The starting design was a nanobody (VHH) of 120 residues directed at a bacterial YCII-related domain-containing protein.

Target sequence: MKYLALIYSAPDAGPQPDSPEFGPYMAVWQSITDTYTNDGVMVAGEALQPVETATSIRIRNGKTELTDGPFAETKEHLGGFYMFECDTLDDAIRYAKMIPTTEHGTVEVRPIMTFE

Starting nanobody sequence: QVQLQESGGGLVQPGGSLRLSCAASGSISSINVMGWYRQDPGKGRELVALILNNGKTYYAGSVKGRFTISRDNAKNTVYLEMSSLKPEDTAVYYCNAVRRSGGIFFPFFWGQGTQVTVSS

Predicted starting complex, target first:
Amino acid sequence: MKYLALIYSAPDAGPQPDSPEFGPYMAVWQSITDTYTNDGVMVAGEALQPVETATSIRIRNGKTELTDGPFAETKEHLGGFYMFECDTLDDAIRYAKMIPTTEHGTVEVRPIMTFE
Amino acid sequence: QVQLQESGGGLVQPGGSLRLSCAASGSISSINVMGWYRQDPGKGRELVALILNNGKTYYAGSVKGRFTISRDNAKNTVYLEMSSLKPEDTAVYYCNAVRRSGGIFFPFFWGQGTQVTVSS
């Protein structure tokens, strides 16, 4: 089954480059990419451009409304995603817990609809 | 895609110096972290040094004070000046680049590696 892991963070959250935590933090990002590939669970993944590049679109009464920036005003913004293919939600959560963003932001795991 | 080409490796005596270079090309506009990792045979890659687009740097404790990372934005090239080299610095050194946006560091790009050997 496929699961989407949506990664949310505040723009300046997480270890800063001049902190002692930054090296280990970067090493975890490198390590999880290898783990997902070696375990054969990563179907896709992308990092999004900064939130100020977003355009939000809605149509009301036949009128198109365009707004610069993200749809919701939140402290944590969608920064990217992984798509996992694994047997259970518990497996998907296990892989998602490895993402360093869980320590300073949020990862939302949601099963992708299947049609049998 | 991003291509990374390392150069500058070689054989050097303990206490010697080397300068590694890594030239980046391709789709590099969104790369904002570059650096160097090193690897002994049969082991994982160890982070050595990083440099961000804003010039901030990070060094592994084992190399701090002996190695200096820098970049030349006009040439899209990152350098590692290695001094006071020790036999334990012997490894294959890999140039690395990574995209960062929204608190995500993905994907990672790697060069082919350059051998550094420190022995008497």

Residues are numbered sequentially along each chain, not by an antibody scheme. All structures were modeled, and the effects on binding are estimates that no experiment has checked.

The nanobody lay against the target helix spanning F22 to Q30, touching it through CDR2 (L50, L52, Y58) and the framework (Y37, L47, W110). In CDR3, F105 and F108 covered the same helix, while I104 and F106 reached target strand residues, including I7, G45, E46 and Y82. Each step mutated the nanobody that was the current lead, beginning with this design.

## Step 1: L50→I

L50, in CDR2, rested against target F22 and M26. Replacing it with isoleucine left computed binding about the same, and the lead was retained. I50 touched the same two residues, suggesting that this hydrophobic patch accepts either branching pattern.

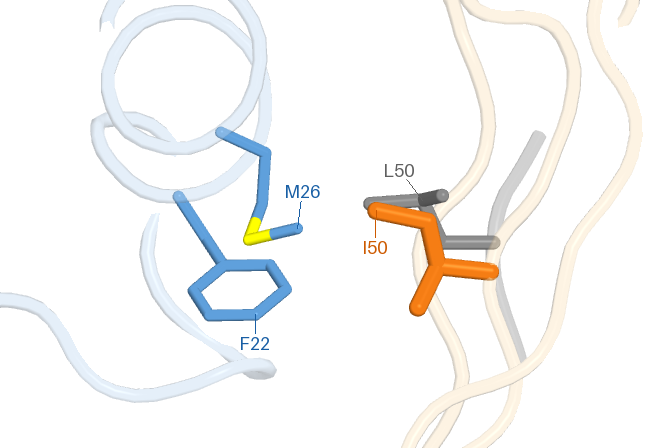
L50→I beside target F22 and M26, with the old side chain gray, the new one orange and target residues blue. Dashes in these pictures mark polar contacts in a single prediction; the text follows the consensus of the predictions, so the two can differ.

## Step 2: I104→Y + F105→L

In CDR3, I104 contacted target I7, W29 and G79, and F105 contacted target F22, Y25, M26 and W29. The pair of mutations was predicted to impair binding and was dropped. The complex could not be modeled reliably. Tyrosine may be too large for the space isoleucine occupied, but neither mutation was tested alone.

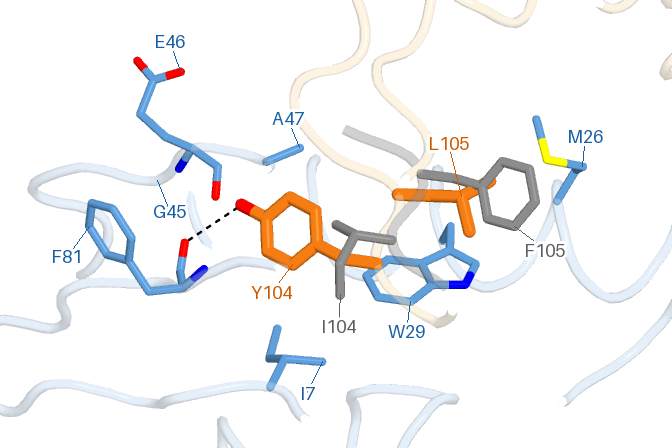
I104→Y + F105→L with target I7, M26, W29 and F81.

## Step 3: F105→V

The ring of F105 spanned target F22, Y25, M26 and W29. With valine there, computed binding went up, and the variant became the current lead. V105 touched only M26 and W29, but nanobody V33 now reached M26, and R100 contacted target F22 and hydrogen-bonded to the target backbone at P15. The smaller side chain probably let its neighbors settle against the helix, outweighing the loss of some other contacts.

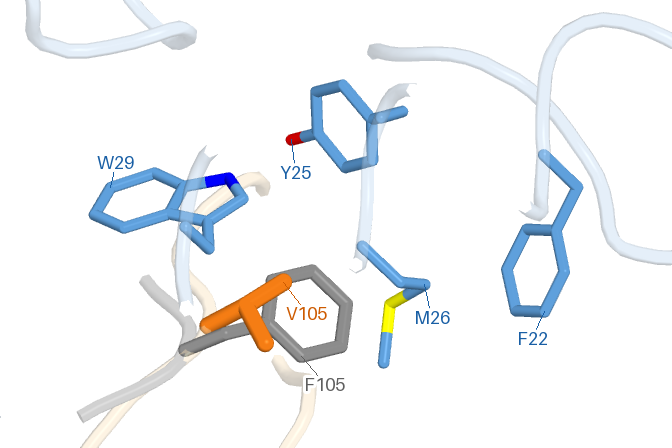
F105→V with target F22, Y25, M26 and W29.

## Step 4: F106→P

F106, in CDR3, lay across target strand residues G45, E46, A47 and Y82. Proline was predicted to impair binding severely and was rejected. No dependable binding arrangement emerged. Proline restricts the backbone and lacks an amide hydrogen, so it may have distorted the loop where it meets the strand.

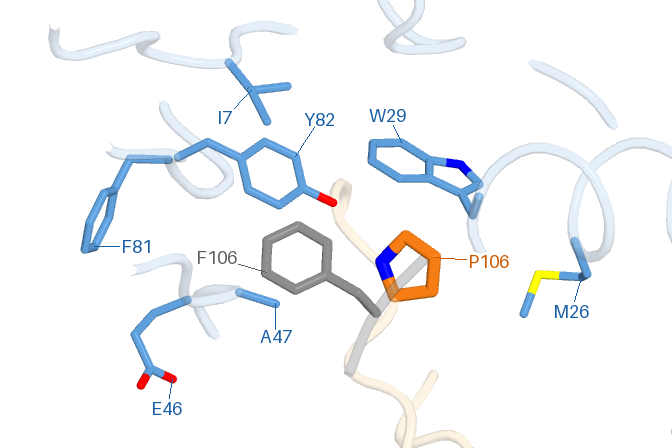
F106→P with target W29, E46, A47 and Y82.

## Step 5: V33→L + F106→K

V33, in CDR1, touched target M26, and F106 covered the target's G45–A47 stretch and Y82. Computed binding was essentially unchanged, so the lead stayed. L33 kept the M26 contact, whereas K106 retained only G45 and E46. A positive charge near E46 might offset the missing ring, although no salt bridge was seen.

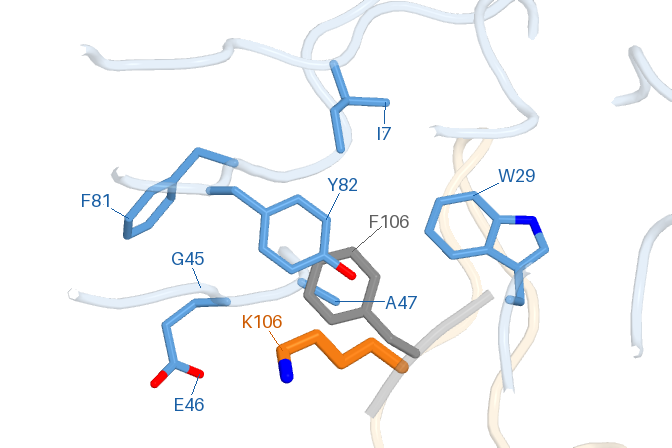
F106→K with target G45, E46, A47 and Y82.

## Step 6: Y58→W

Y58, in CDR2, touched only target G23. Tryptophan was predicted to improve binding and was carried forward. W58 covered target F22, G23 and P24, and framework L47 gained a contact with target A27. Glycine leaves the helix backbone exposed, which probably suits a broad, flat ring.

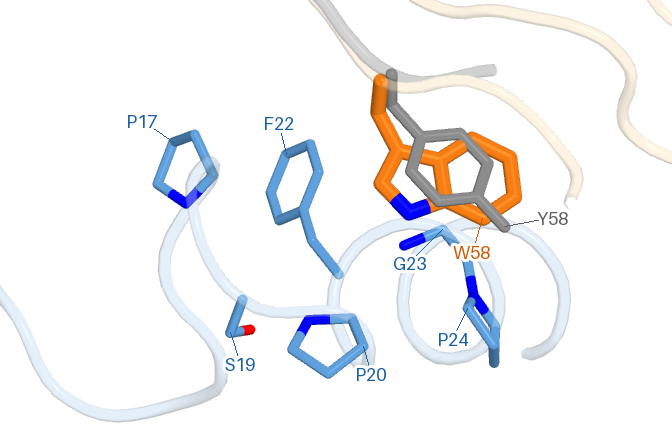
Y58→W with target P20, F22, G23 and P24.

## Step 7: F106→W

In the current lead, F106 contacted target G45, E46 and Y82. Enlarging its ring made no appreciable difference to computed binding, and the mutation was not adopted. W106 additionally reached target M42 and hydrogen-bonded to the backbone of G45. These new contacts did not translate into a predicted gain.

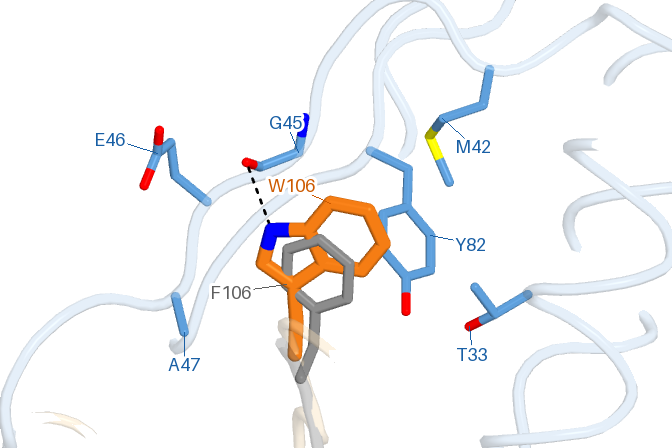
F106→W with target M42, G45, E46 and Y82.

## Step 8: S101→R

S101, in CDR3, only grazed target P50. Arginine left predicted binding level, and serine was kept. R101 lay against P50, and nanobody R99 gained a hydrogen bond to the backbone of target L48. The position seems peripheral enough to accommodate a long side chain without benefit.

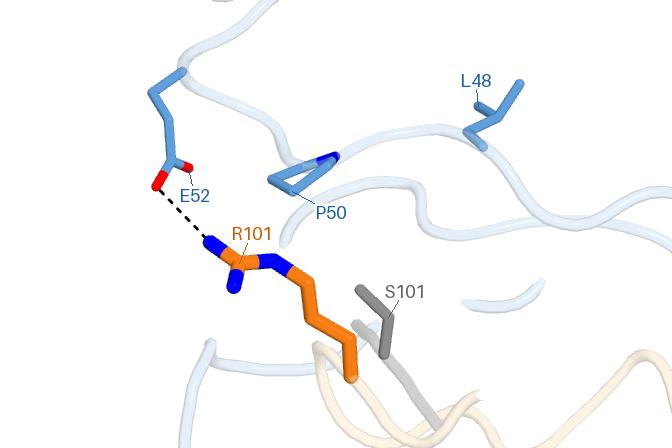
S101→R with target L48, P50 and E52.

## Step 9: N32→D + W58→Y + V105→F + F106→L

N32, in CDR1, had no persistent target contact. W58 covered target F22–P24, V105 touched M26 and W29, and F106 touched G45, E46 and Y82. Computed binding went down, and the set was discarded.

F105 again spread across the helix, Y58 hydrogen-bonded to the target backbone at P17 and D18, and L106 added target W29. Nanobody G103, however, lost its backbone hydrogen bond to target T101. Reversing two previously favorable mutations plausibly accounted for the decline, though individual effects were not separated.

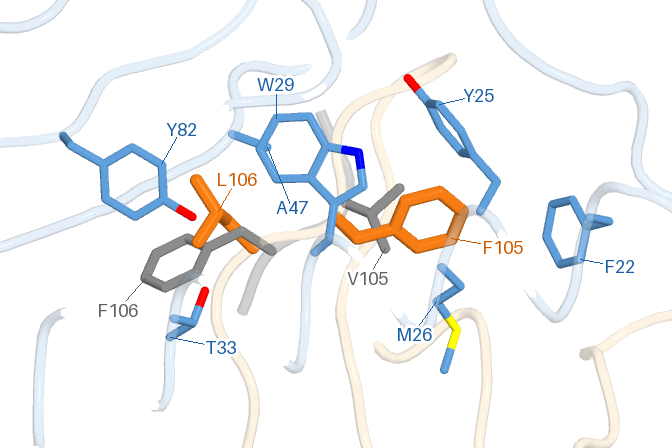
V105→F + F106→L with target F22, M26, W29 and Y82.

## Step 10: L50→G + L52→M + G103→P + F108→M

L50 and L52 together covered target P17, F22 and M26. In CDR3, G103 made a backbone hydrogen bond to target T101, and F108 touched target W29 and Q30. Computed binding fell sharply, leaving the lead in place. The model gave no trustworthy placement for this variant. Removing a hydrophobic side chain at 50 and stiffening the loop at 103 are both possible causes.

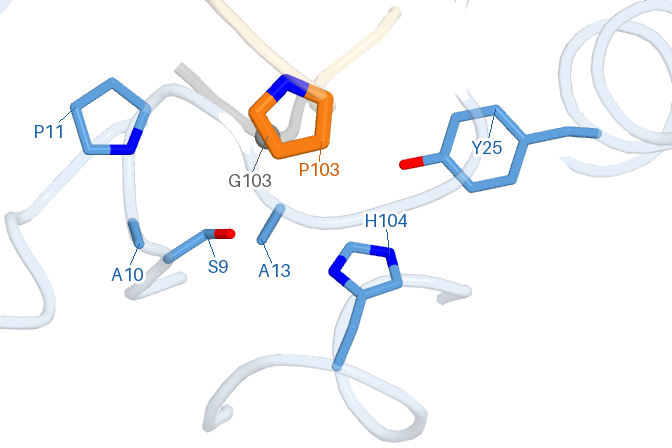
G103→P with target S9, A10, P11 and Y25.

## Step 11: G103→V

G103 engaged target T101 through its backbone. Valine had a neutral effect on predicted binding and was not retained. V103 preserved that hydrogen bond and contacted target I7, Y8, S9 and G79, while nanobody I104 lost G79. There appeared to be room for a small side chain, perhaps partly at its neighbor's expense.

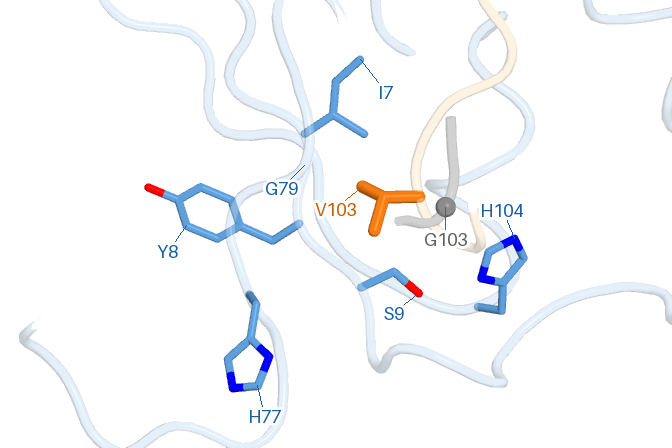
G103→V with target I7, Y8, S9 and G79.

## Step 12: L50→F + R100→Y + G102→D + G103→R

L50 touched target F22 and M26, and R100 also touched F22. G102 brushed target S9 and G79, and G103 bonded to T101. The combination was predicted to impair binding and was set aside.

F50 added target G23 and Y100 added P17, but D102 found no stable partner. R103 made only glancing contacts and lacked the T101 hydrogen bond. Arginine may have been too long for this site, although the other mutations could have contributed.

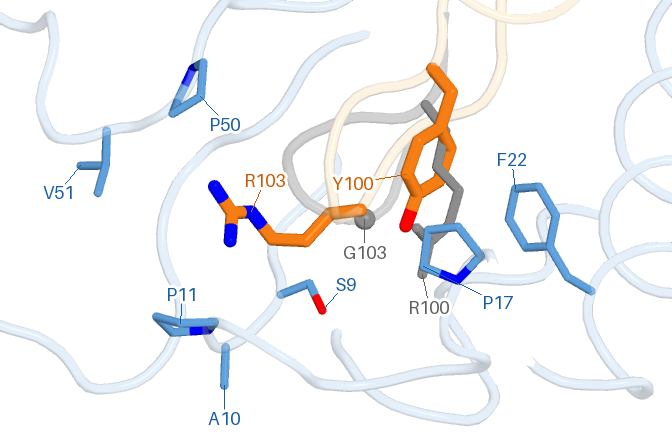
R100→Y + G103→R with target S9, P11, P17 and F22.

## Step 13: V105→Y

V105 sat against target M26 and W29. Computed binding went down with tyrosine, so valine remained. Y105 added target F22 and Y25, as phenylalanine had, but nanobody V33 lost M26, R100 lost F22, and G103 lost its bond to T101. Despite new contacts elsewhere, the ring apparently held these neighbors away from the target.

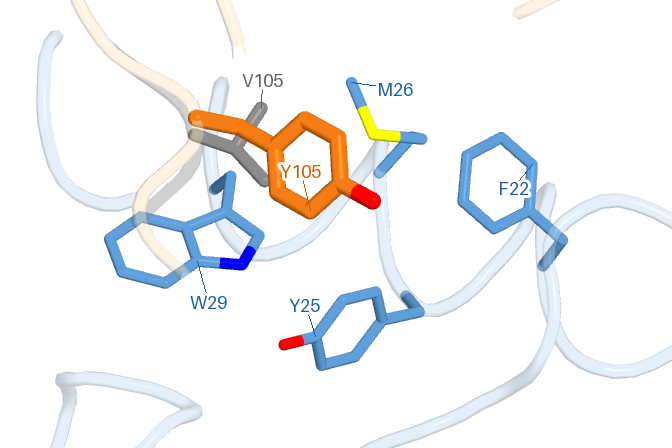
V105→Y with target F22, Y25, M26 and W29.

## Step 14: K56→L + R99→N + R100→E + F106→W

K56, in CDR2, touched target P17. In CDR3, R99 skimmed target P50, R100 touched F22, and F106 contacted G45, E46 and Y82. Together the mutations were predicted to improve binding, and all four entered the current lead.

L56 contacted target P17 and D18, N99 grazed A47, E100 lay against M26, and W106 hydrogen-bonded to the G45 backbone. Nanobody W58 also gained a hydrogen bond to the backbone of target P20. Because F106→W alone had been neutral, the gain probably required at least one other mutation. Three positive charges were removed, but the contacts did not explain whether that helped on this acidic target.

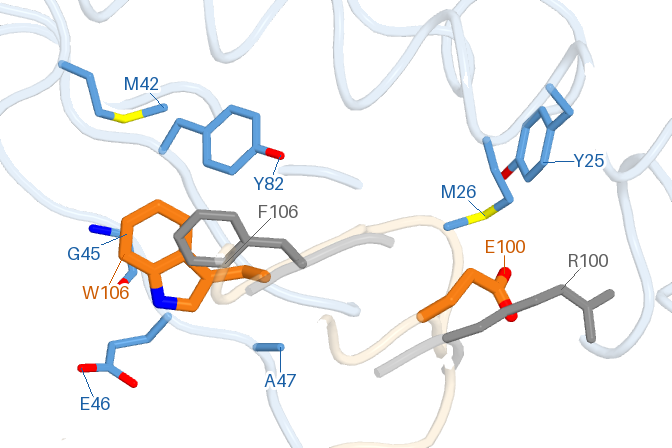
R100→E + F106→W with target M26, G45, E46 and Y82.

## Step 15: V105→Y

In the new lead, V105 touched target M26 and W29 and formed a backbone hydrogen bond to Y82. Here tyrosine was predicted to impair binding greatly and was rejected. Y105 covered target F22, Y25, M26 and W29, but the Y82 bond disappeared, as did the bond from nanobody G103 to target T101. The bulky ring again seemed to displace the loop, this time with an additional backbone bond to lose.

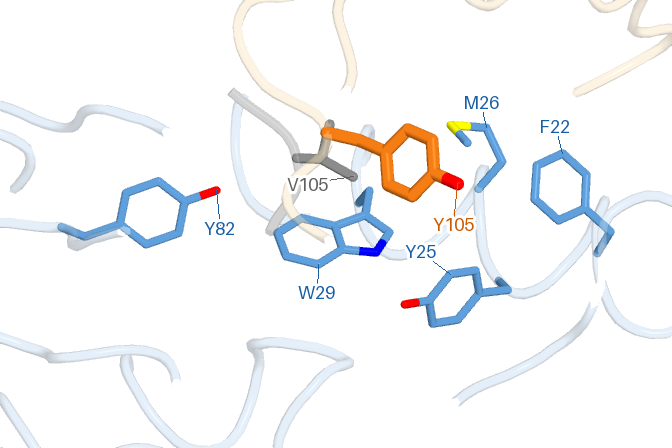
V105→Y with target F22, Y25, M26, W29 and Y82.

## Step 16: G102→D + G103→A

G102 made marginal contact with target S9 and G79, and G103 bonded to T101. Computed binding went up, and the double mutant became the current lead.

D102 bonded through its backbone to target S9, touched P11 and hydrogen-bonded to the backbone of D12, despite the like charge of that residue. A103 kept the T101 bond and contacted target I7 and G79, although nanobody V105 lost its bond to Y82. Replacing two glycines may have steadied the loop, and alanine may have allowed aspartate a placement it lacked beside arginine in step 12. Neither mutation was isolated.

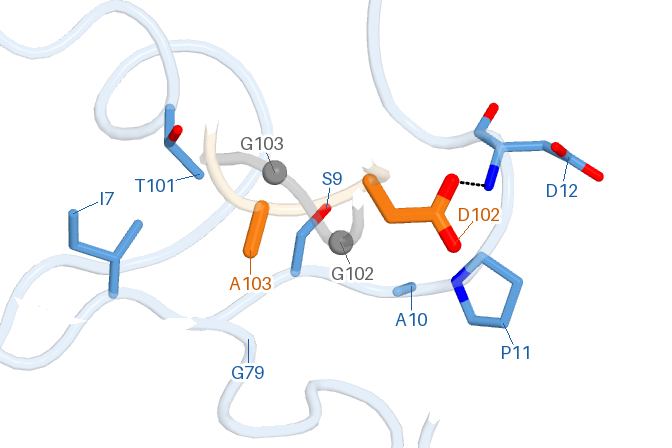
G102→D + G103→A with target I7, S9, P11, D12 and T101.

## Step 17: A103→G + V105→P

A103 contacted target I7 and G79 and bonded to T101, while V105 touched M26 and W29. The pair lowered computed binding and was not kept. P105 preserved both helix contacts, but G103 bonded to target Y25 and W29 instead of T101, and nanobody D102 lost S9 and P11. The loop tip appeared to have rearranged, which either mutation could have caused.

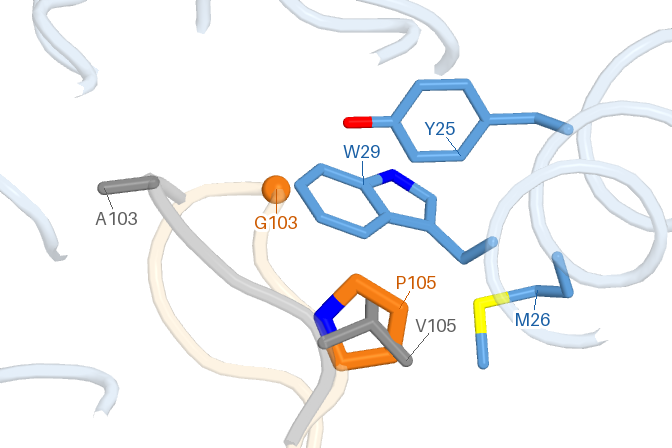
A103→G + V105→P with target Y25, M26 and W29, the old binder laid onto the new pose.

## Step 18: A103→K

The methyl group of A103 lay against target I7 and G79. Lysine was predicted to impair binding, and alanine stayed. K103 kept the T101 bond and touched target S9, H77 and G79, but no longer I7. A long, charged side chain probably fits poorly in this confined, partly hydrophobic site.

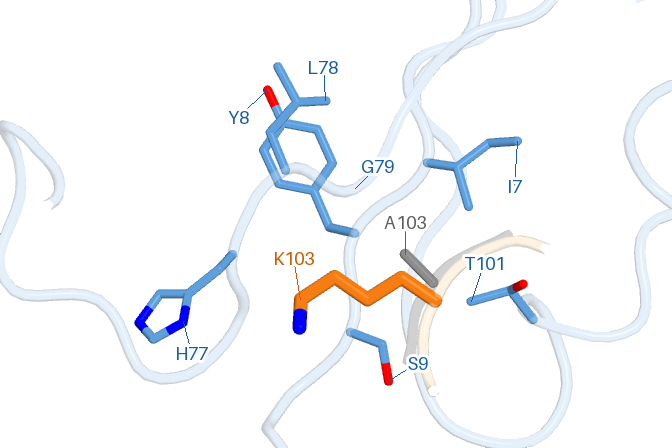
A103→K with target I7, S9, H77, G79 and T101.

## The final design and the target's preferences

The best design came from step 16. It carried K56→L, Y58→W, R99→N, R100→E, G102→D, G103→A, F105→V and F106→W. Its interface was modeled with confidence, and its computed binding was far better than that of the starting design.

Final nanobody sequence: QVQLQESGGGLVQPGGSLRLSCAASGSISSINVMGWYRQDPGKGRELVALILNNGLTWYAGSVKGRFTISRDNAKNTVYLEMSSLKPEDTAVYYCNAVNESDAIVWPFFWGQGTQVTVSS

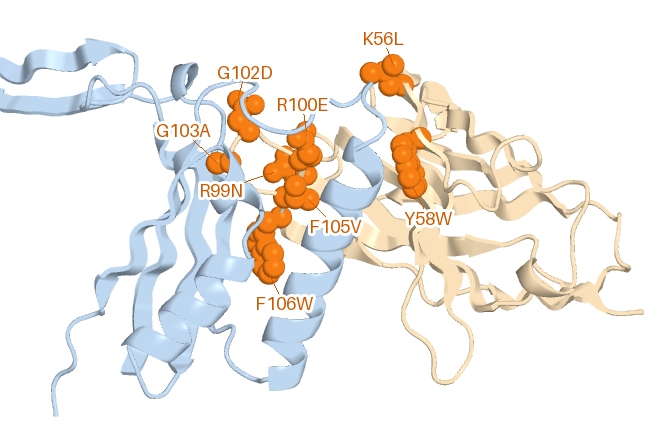
The final complex, with the target pale blue, the nanobody pale orange and side chains that differ from the start shown as orange spheres.

The predictions favored hydrophobic coverage of the target helix, with leucine or isoleucine at nanobody position 50, tryptophan at 58 over target G23 and P24, and compact valine at 105 against M26 and W29. Nanobody L52, F108 and W110 completed this surface, though none was varied alone.

Along the target strands, the favored CDR3 paired aspartate at 102 with a small residue at 103 that preserved the backbone bond to target T101. It kept I104 against target I7 and W29. Position 106 accepted phenylalanine or tryptophan, and lysine in one combination, while 101 tolerated arginine. L56, N99 and E100 were supported only as part of a group.

The predictions argued against aromatic rings at 105, long basic side chains at 103 and proline at 106. Prolines at 103 and 105 appeared only in unfavorable combinations. Overall, they favored side chains sized to keep CDR3 seated, even when larger ones touched more of the target.